Antibody Fv variants against a CENP-V/GFA domain-containing protein

The site on this CENP-V/GFA domain-containing protein posed a problem of mixed chemistry. Its strands and loops presented hydrophobic side chains interspersed with lysines and acidic residues, so a binder had to cover the nonpolar surface while leaving each charge either paired or in water. All structures and binding outcomes here were computed, and none was measured in an assay.

Target sequence: MTTETYKGSCHCGAVRFEVRTALTPAGRCNCSLCRRKGALMTPMIDVADVKIVSGEESLTLYQFNTRTAKHYFCKHCGIYPFHQTRKAPNLWRANIGCLDGVDPYALEAGVADGASLSVLEDA

Starting Fv: VH: EVQLVQSGAEVKKPGESLKISCKGSGYYLTFYNIGWVRQMPGKGLEWMGDINLDNSETYYSEKFKVQVTISADKSISTAYLQWSSLKASDTAMYYCARSPPGFLGPLWYWGQGTLVTVSS VL: DIVMTQTPLSLSVTPGQPASISCRSSQSLLSSKGYNLLHWYLQKPGQSPQLLIYEASDRYEGVPDRFSGSGSGTDFTLKISRVEAEDVGVYYCMQSLQRPYTFGQGTKVEIK

Predicted structure:
């Protein structure tokens, strides 16, 4: 249980944030959106530990299927810094590739099965 | 771009009811609180209470708990502050303000204020 | 309720000189997660308050670096390294450790 505070950003710097989180278990979902974005995500984080420090106005929202989960992207550079999970509005995940000082390729990644069911935004 | 726009100034008499509004725009986030802050003429700032727009959980400062009602309509990103019976002592500027999710109480975005004048 | 006490209540500063405002709380503002939940605001004449410093020492985006916050627990300081004409107004500290959130009395800063 190695919960630490990480600074993060999109690529262009318009969205900056901080998260207090563990990095493991890290994961990807195999749903149609997640296959395309390819992001390695943190475990679920309570939103109280997700601080959007600047650039909230640079975020755009994408939803599909049941439209329960909220997928946020930087509208300028397209990077996906975090999302609100389908499970609960206060449970979020952050893109580990956006976190300063973290090599997402050094982490073991799990896969969540969302391709046939609703866990990660497919009905 | 992120904006909180409040309803216009009000001139009222004691005993009248009033409901003022605070509408958010320029953002897609939904899990946040809007708080209300009173500033009496020539005085400092007083936090009155807040409401979470996503789940409607509401907190009142004890001083204001029976004097006002805080409510919201999340479909239009709007919070409300409401009196059932105004007093002359309610004459003040009223601000709404919100923080982003995850910040414990810093009020990042402020409305322009609504001046409420209550006189006979 | 947590009582917030600011000193001085009024400050007259020669342009280009430093200014310092103190804020003391009746109890520690250090949260269980290690954050000092003390924030600084400026209310310029005729305007809404605006955030300067959050969590004791973090500058809000767009705030000039001549503004700095420091302190922990019960004693906090806002410093302006070089006061400019646009810095005139009333400065407030606010705690958000527990509801109800409470403000200090305000410090009026003027140019002399």
């Amino acid at each position: 249980m190695t919960t630490e505070t990480y600074k993060g950003s999109c690529h262009c710097g318009a969205v900056r944030f901080e998260v207090r989180t563990a990095l493991t278990p890290a994961g990807r979902c195999n749903c149609s959106l997640c296959r395309r974005k390819g992001a390695l995500m943190t475990p679920m984080i309570d939103v109280a530990d997700v601080k959007i420090v600047s650039g909230e106005e640079s975020l755009t929202l994408y939803q599909f299927n049941t439209r329960t989960a909220k997928h946020y992207f930087c509208k300028h550079c397209g990077i996906y810094p975090f999302h609100q999970t389908r499970k609960a509005p206060n449970l979020w995940r952050a893109n580990i590739g956006c976190l300063d000082g973290v090599d997402p390729y050094a982490l073991e990644a799990g896969v969540a099965d969302g391709a046939s069911l609703s866990v990660l935004e497919d009905a | 771009e992120v904006q909180l726009v409040q309803s216009g100034a009000e001139v009222k008499k004691p005993g009248e009811s009033l409901k003022i509004s605070c509408k958010g725009s320029g953002y897609y986030l939904t899990f946040y609180n809007i708080g209300w802050v009173r500033q009496m003429p020539g005085k400092g700032l007083e936090w009155m209470g807040d409401i979470n727009l996503d789940n409607s959980e509401t907190y009142y400062s004890e001083k204001f708990k029976v004097q006002v009602t805080i409510s919201a309509d999340k479909s239009i990103s709007t919070a409300y502050l409401q009196w059932s019976s105004l007093k002359a002592s309610d004459t003040a500027m009223y601000y709404c303000a919100r923080s982003p999710p995850g910040f414990l109480g810093p009020l990042w975005y402020w409305g322009q204020g609504t001046l409420v004048t209550v006189s006979s | 309720d947590i009582v917030m006490t600011q000193t001085p209540l009024s400050l007259s500063v020669t342009p280009g000189q430093p200014a310092s405002i103190s804020c003391r709380s009746s109890q520690s503002l250090l949260s269980s997660k290690g954050y000092n939940l003390l924030h600084w605001y400026l209310q310029k004449p005729g305007q809404s308050p605006q955030l300067l410093i959050y969590e004791a020492s973090d500058r809000y985006e767009g705030v000039p670096d001549r503004f700095s916050g420091s302190g922990s627990g019960t004693d906090f300081t806002l410093k302006i390294s070089r006061v400019e004409a646009e810095d005139v107004g009333v400065y407030y500290c606010m705690q958000s450790l527990q509801r109800p959130y409470t403000f200090g009395q305000g410090t009026k800063v003027e140019i002399k």

Residues were numbered sequentially along each chain rather than by an antibody scheme, with VH and VL marking the binder's chains. In the starting model, CDR-H1 lay across the target's hydrophobic side chains, with VH L29 against I52, Y72 and W92. From CDR-H3, VH F103 and W108 covered target V53, while VL K33 and E55 paired with target D49 and K51, respectively. Each trial was built on and compared with the best design so far, the incumbent.

Trial 1 made the swap VH Y27I in CDR-H1, where the tyrosine had rested against target E56. Predicted affinity fell, and the starting design remained the incumbent. The variant could not be placed reliably on the target. A compact, branched side chain probably could not replace the broad face that the ring had offered the glutamate.

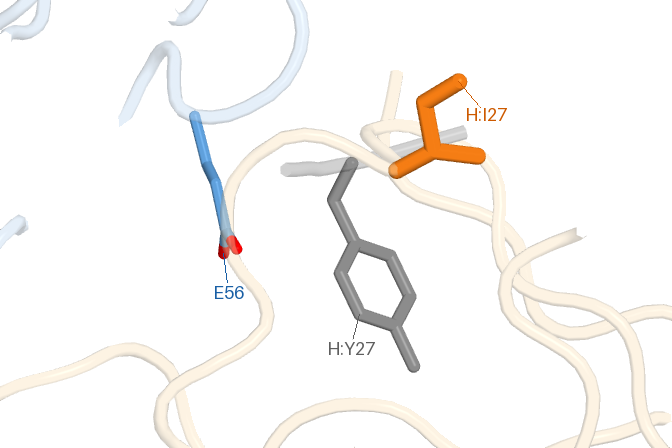
VH Y27I beside target E56, with the old side chain in gray, the new one in orange and the target's residues in blue. Each close-up shows one of several predicted models, with close polar atoms joined by dashes; the text follows the consensus of the predictions, so the two can differ.

Trial 2 introduced VH G102V in CDR-H3, at a glycine whose backbone had hydrogen-bonded to that of target V47. The swap was computed to be unfavorable and was dropped. No dependable bound structure emerged. Such a close approach between backbones may have left little room for valine, or required a loop shape that glycine adopts more easily.

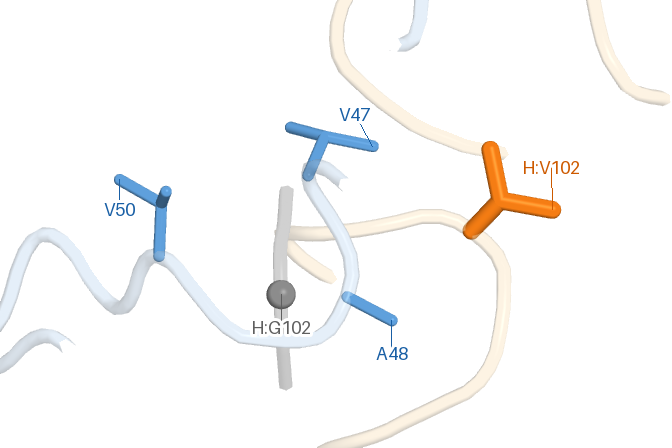
VH G102V, overlaid on the incumbent's pose, with target V47, A48 and V50.

Trial 3 tested VH Y27K, replacing the ring that lay on target E56 with a positively charged chain. This was predicted to be harmful, so the tyrosine stayed. Lysine could in principle have paired with the glutamate, but the model was too uncertain to show any contacts. Together with the isoleucine result, this suggested that the position depended on aromatic packing, which neither aliphatic bulk nor opposite charge supplied.

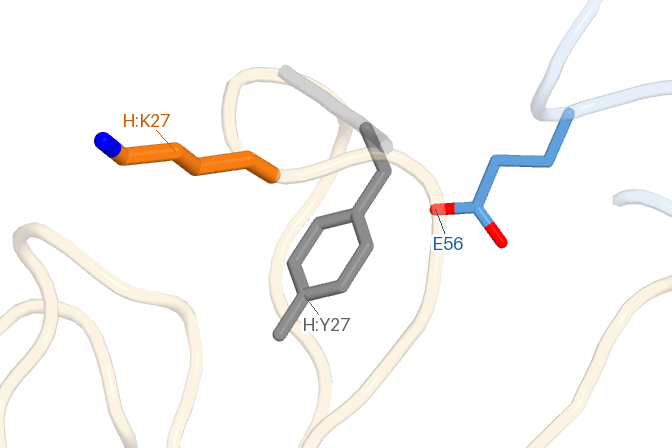
VH Y27K with target E56.

Trial 4 made VH R98K at the base of CDR-H3, where arginine had formed a salt bridge with target E56. Predicted affinity was lower, and arginine was retained. The variant's binding geometry was unresolved. Since the charge was conserved, the loss likely reflected lysine's shorter reach or the missing guanidinium group, which can engage a carboxylate through paired hydrogen bonds.

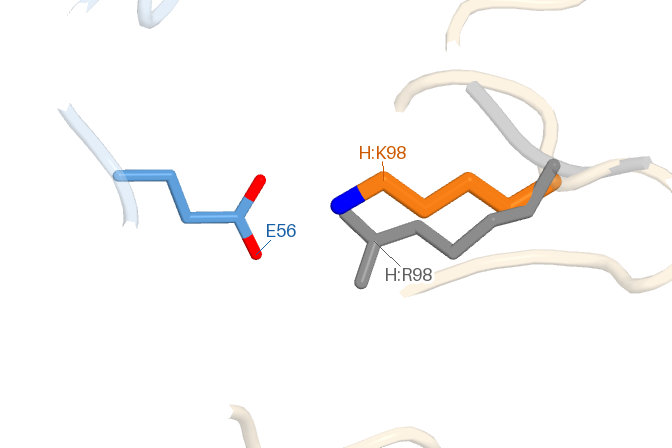
VH R98K, overlaid on the incumbent's pose, with target E56.

Trial 5, VH G102D, returned to the glycine that bonded to the backbone of target V47. Predicted affinity fell and the incumbent stood, with no trustworthy placement for the variant. Nearby target D49 might have repelled the aspartate, but neutral valine had also lost ground. Crowding or backbone strain was the simpler inference for both.

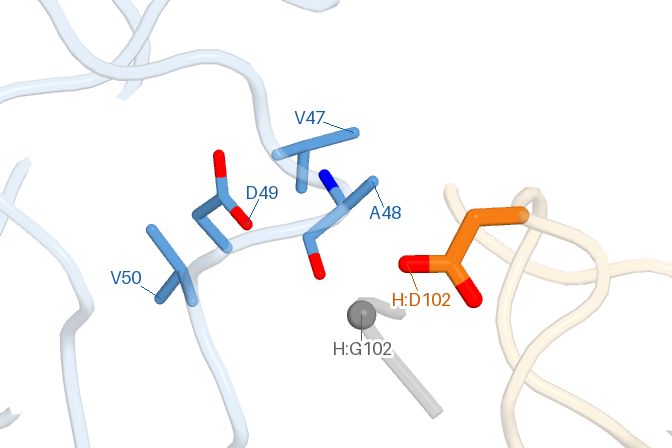
VH G102D, overlaid on the incumbent's pose, with target V47, A48, D49 and V50.

Trial 6 made VH D54E in CDR-H2, where the aspartate had only grazed target P89. Predicted affinity rose, and the variant became the incumbent. The glutamate formed a salt bridge with target K70 and settled against P89. Its extra methylene apparently carried the same charge far enough to meet the lysine.

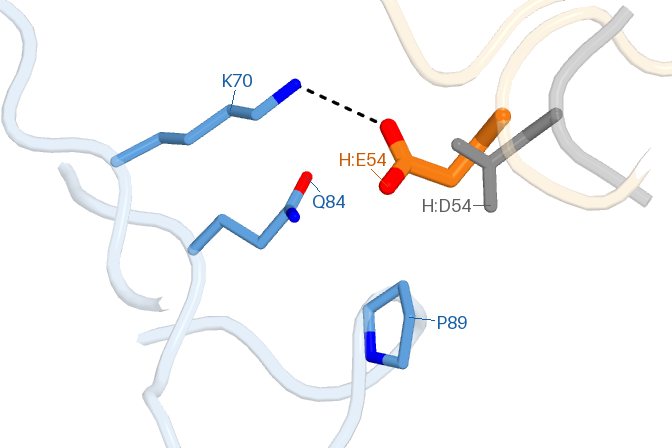
VH D54E with target K70, Q84 and P89.

Trial 7 introduced VH G26R in CDR-H1, at a glycine in marginal contact with target E57. The swap was predicted to be harmful and was not kept. The complex was modelled too uncertainly to reveal a cause. Any attraction to the acidic helix may have been outweighed by the loss of glycine's backbone freedom at the start of the loop.

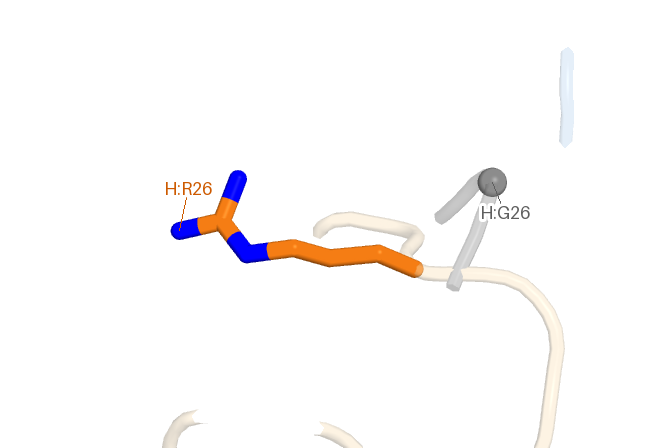
VH G26R, with no target residue close enough to be drawn.

Trial 8 combined VH Y28V/T30Q in CDR-H1. The tyrosine had lain against target T60 and L61, and the threonine had hydrogen-bonded to target K70. Predicted affinity was essentially unchanged, so the incumbent stayed. Valine contacted target L59, T60, L61 and Y72, while glutamine kept the hydrogen bond and leaned on K70. Elsewhere, VH P101 gained contact with target I52. The added contacts brought no net benefit, and this trial alone could not separate the two swaps.

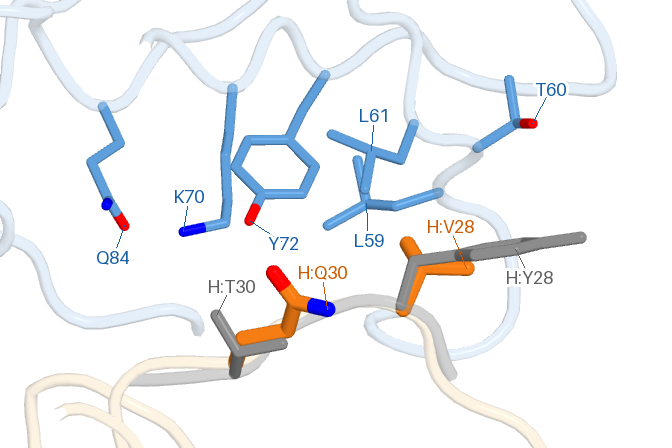
VH Y28V/T30Q with target L59, T60, L61, K70, Y72 and Q84.

Trial 9 made VL E61D in CDR-L2, shortening a glutamate that had brushed target S54. It was predicted to be harmless but offered no gain, and was not carried forward. The aspartate made only glancing contact with target R16 and S54. This position was probably too peripheral for the length of the acid to matter.

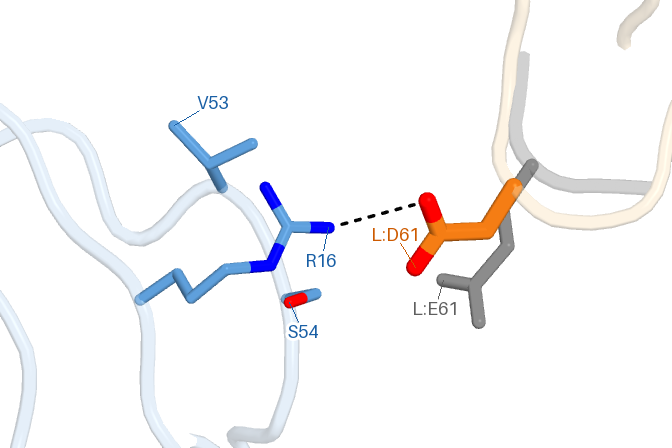
VL E61D with target R16, V53 and S54.

Trial 10 paired VH P101V/VL E55D. The CDR-H3 proline had sat against target V47, and the CDR-L2 glutamate had formed a salt bridge with target K51. Predicted affinity fell sharply, and both swaps were discarded. No reliable bound arrangement was found. Removing proline could have loosened the loop, and the shorter acid could have fallen short of the lysine, but neither swap was tested alone.

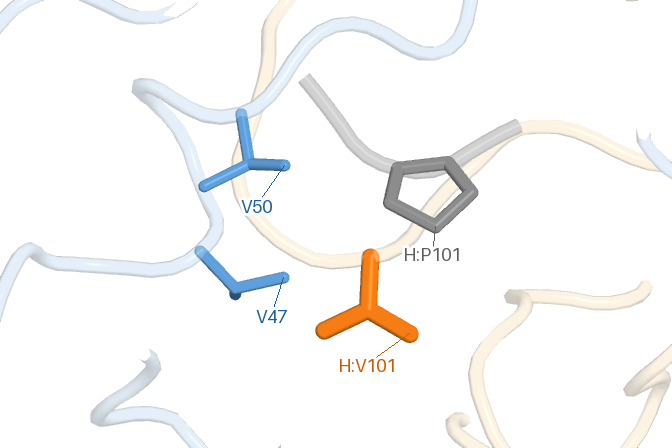
VH P101V, overlaid on the incumbent's pose, with target V47 and V50.

Trial 11 took VH Y28V by itself, replacing the tyrosine on target T60 and L61. The swap was computed to be favorable and joined VH D54E in the incumbent. Valine again kept those contacts and added target L59 and Y72, suggesting that a small branched side chain nestled into this patch better than a long aromatic one. By comparison, VH T30Q had apparently cancelled this benefit in trial 8, perhaps through the cost of ordering a more flexible side chain.

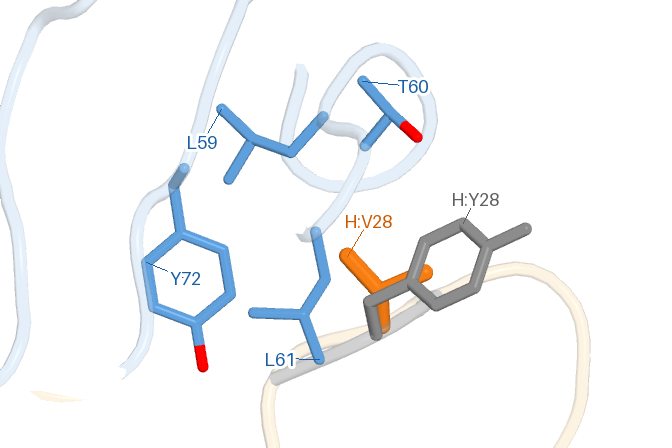
VH Y28V with target L59, T60, L61 and Y72.

Trial 12 made VH F31N in CDR-H1, where the ring had spanned target V47, P89 and N90. Predicted affinity was lower, and phenylalanine stayed. Asparagine still touched V47 and formed a hydrogen bond to the backbone of P89, but lost the packing against P89 and N90. That bond probably did not repay the lost nonpolar contact and the cost of removing water from an amide.

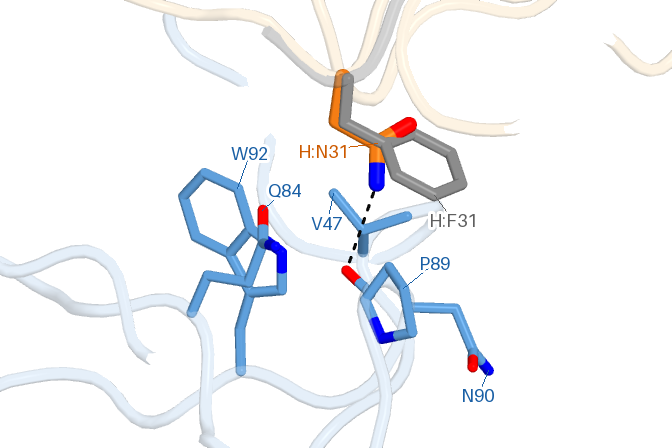
VH F31N with target V47, Q84, P89, N90 and W92.

Trial 13 combined VH I34M/VL S31D, in CDR-H1 and CDR-L1, at positions with no persistent contact with the target. The pair was predicted to be helpful, and both swaps entered the incumbent. Neither new residue engaged the target consistently, so the contacts did not explain the gain. Altered loop support or longer-range electrostatics was possible, but neither swap could be credited individually.

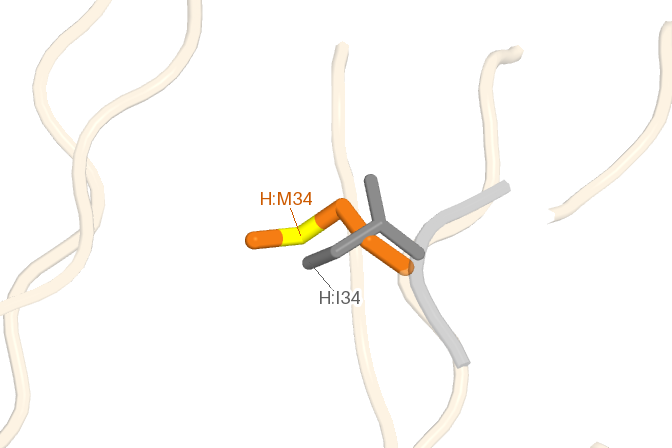
VH I34M, with no target residue near enough to be shown.

Trial 14 tested VH V28I, adding one carbon to the valine that sat among target L59, T60, L61 and Y72. The swap was computed to be strongly unfavorable, and valine was retained. Isoleucine touched the same residues, but VH Y27 lost its packing against target E56, and VH F103 lost contact with target I52. The extra bulk may have shifted the binder enough to disturb other parts of the interface, consistent with valine also ranking above the larger tyrosine.

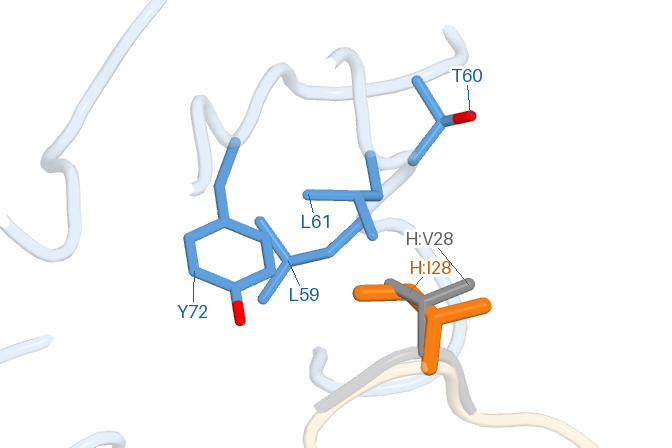
VH V28I with target L59, T60, L61 and Y72.

The best design overall was the incumbent from trial 13, carrying VH Y28V/I34M/D54E and VL S31D. Its predicted affinity was much higher than that of the start, although its interface was modelled with only moderate confidence.

Final Fv: VH: EVQLVQSGAEVKKPGESLKISCKGSGYVLTFYNMGWVRQMPGKGLEWMGDINLENSETYYSEKFKVQVTISADKSISTAYLQWSSLKASDTAMYYCARSPPGFLGPLWYWGQGTLVTVSS VL: DIVMTQTPLSLSVTPGQPASISCRSSQSLLDSKGYNLLHWYLQKPGQSPQLLIYEASDRYEGVPDRFSGSGSGTDFTLKISRVEAEDVGVYYCMQSLQRPYTFGQGTKVEIK

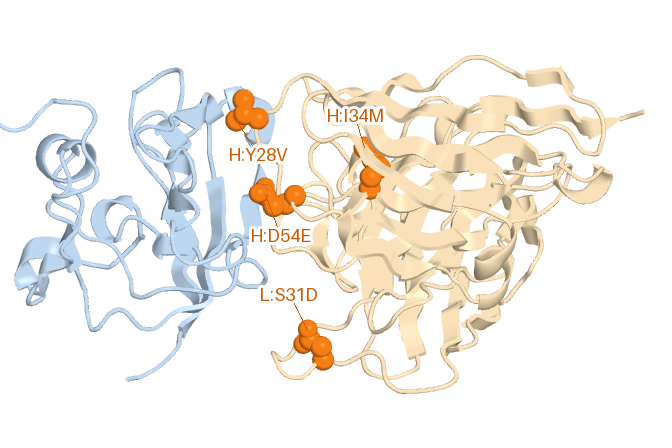
The whole final complex, with the target in pale blue, the binder in pale orange and the side chains that differ from the start as orange spheres.

Taken together, the predictions favored a closely fitted CDR-H1: tyrosine at VH 27 against target E56, valine at VH 28 on the patch around target L61 and Y72, threonine at VH 30 bonded to target K70, and phenylalanine at VH 31 over target V47 and P89. They also favored charged partners with enough reach, namely glutamate at VH 54 for target K70 and arginine at VH 98 for target E56. The best model retained VL K33 and E55 opposite target D49 and K51, with hydrophobic cover from VH L29, F103 and W108, though none of these was varied alone. It also kept VH P101 and G102, with the loop's backbone hydrogen bond now running from the proline to target I52. Away from direct contact, VH M34 and VL D31 were favored as a pair. The predictions argued against replacing the glycines at VH 26 and 102, removing the rings at VH 27 and 31, exceeding valine's size at VH 28, or assuming that a shorter side chain of the same charge would preserve a salt bridge.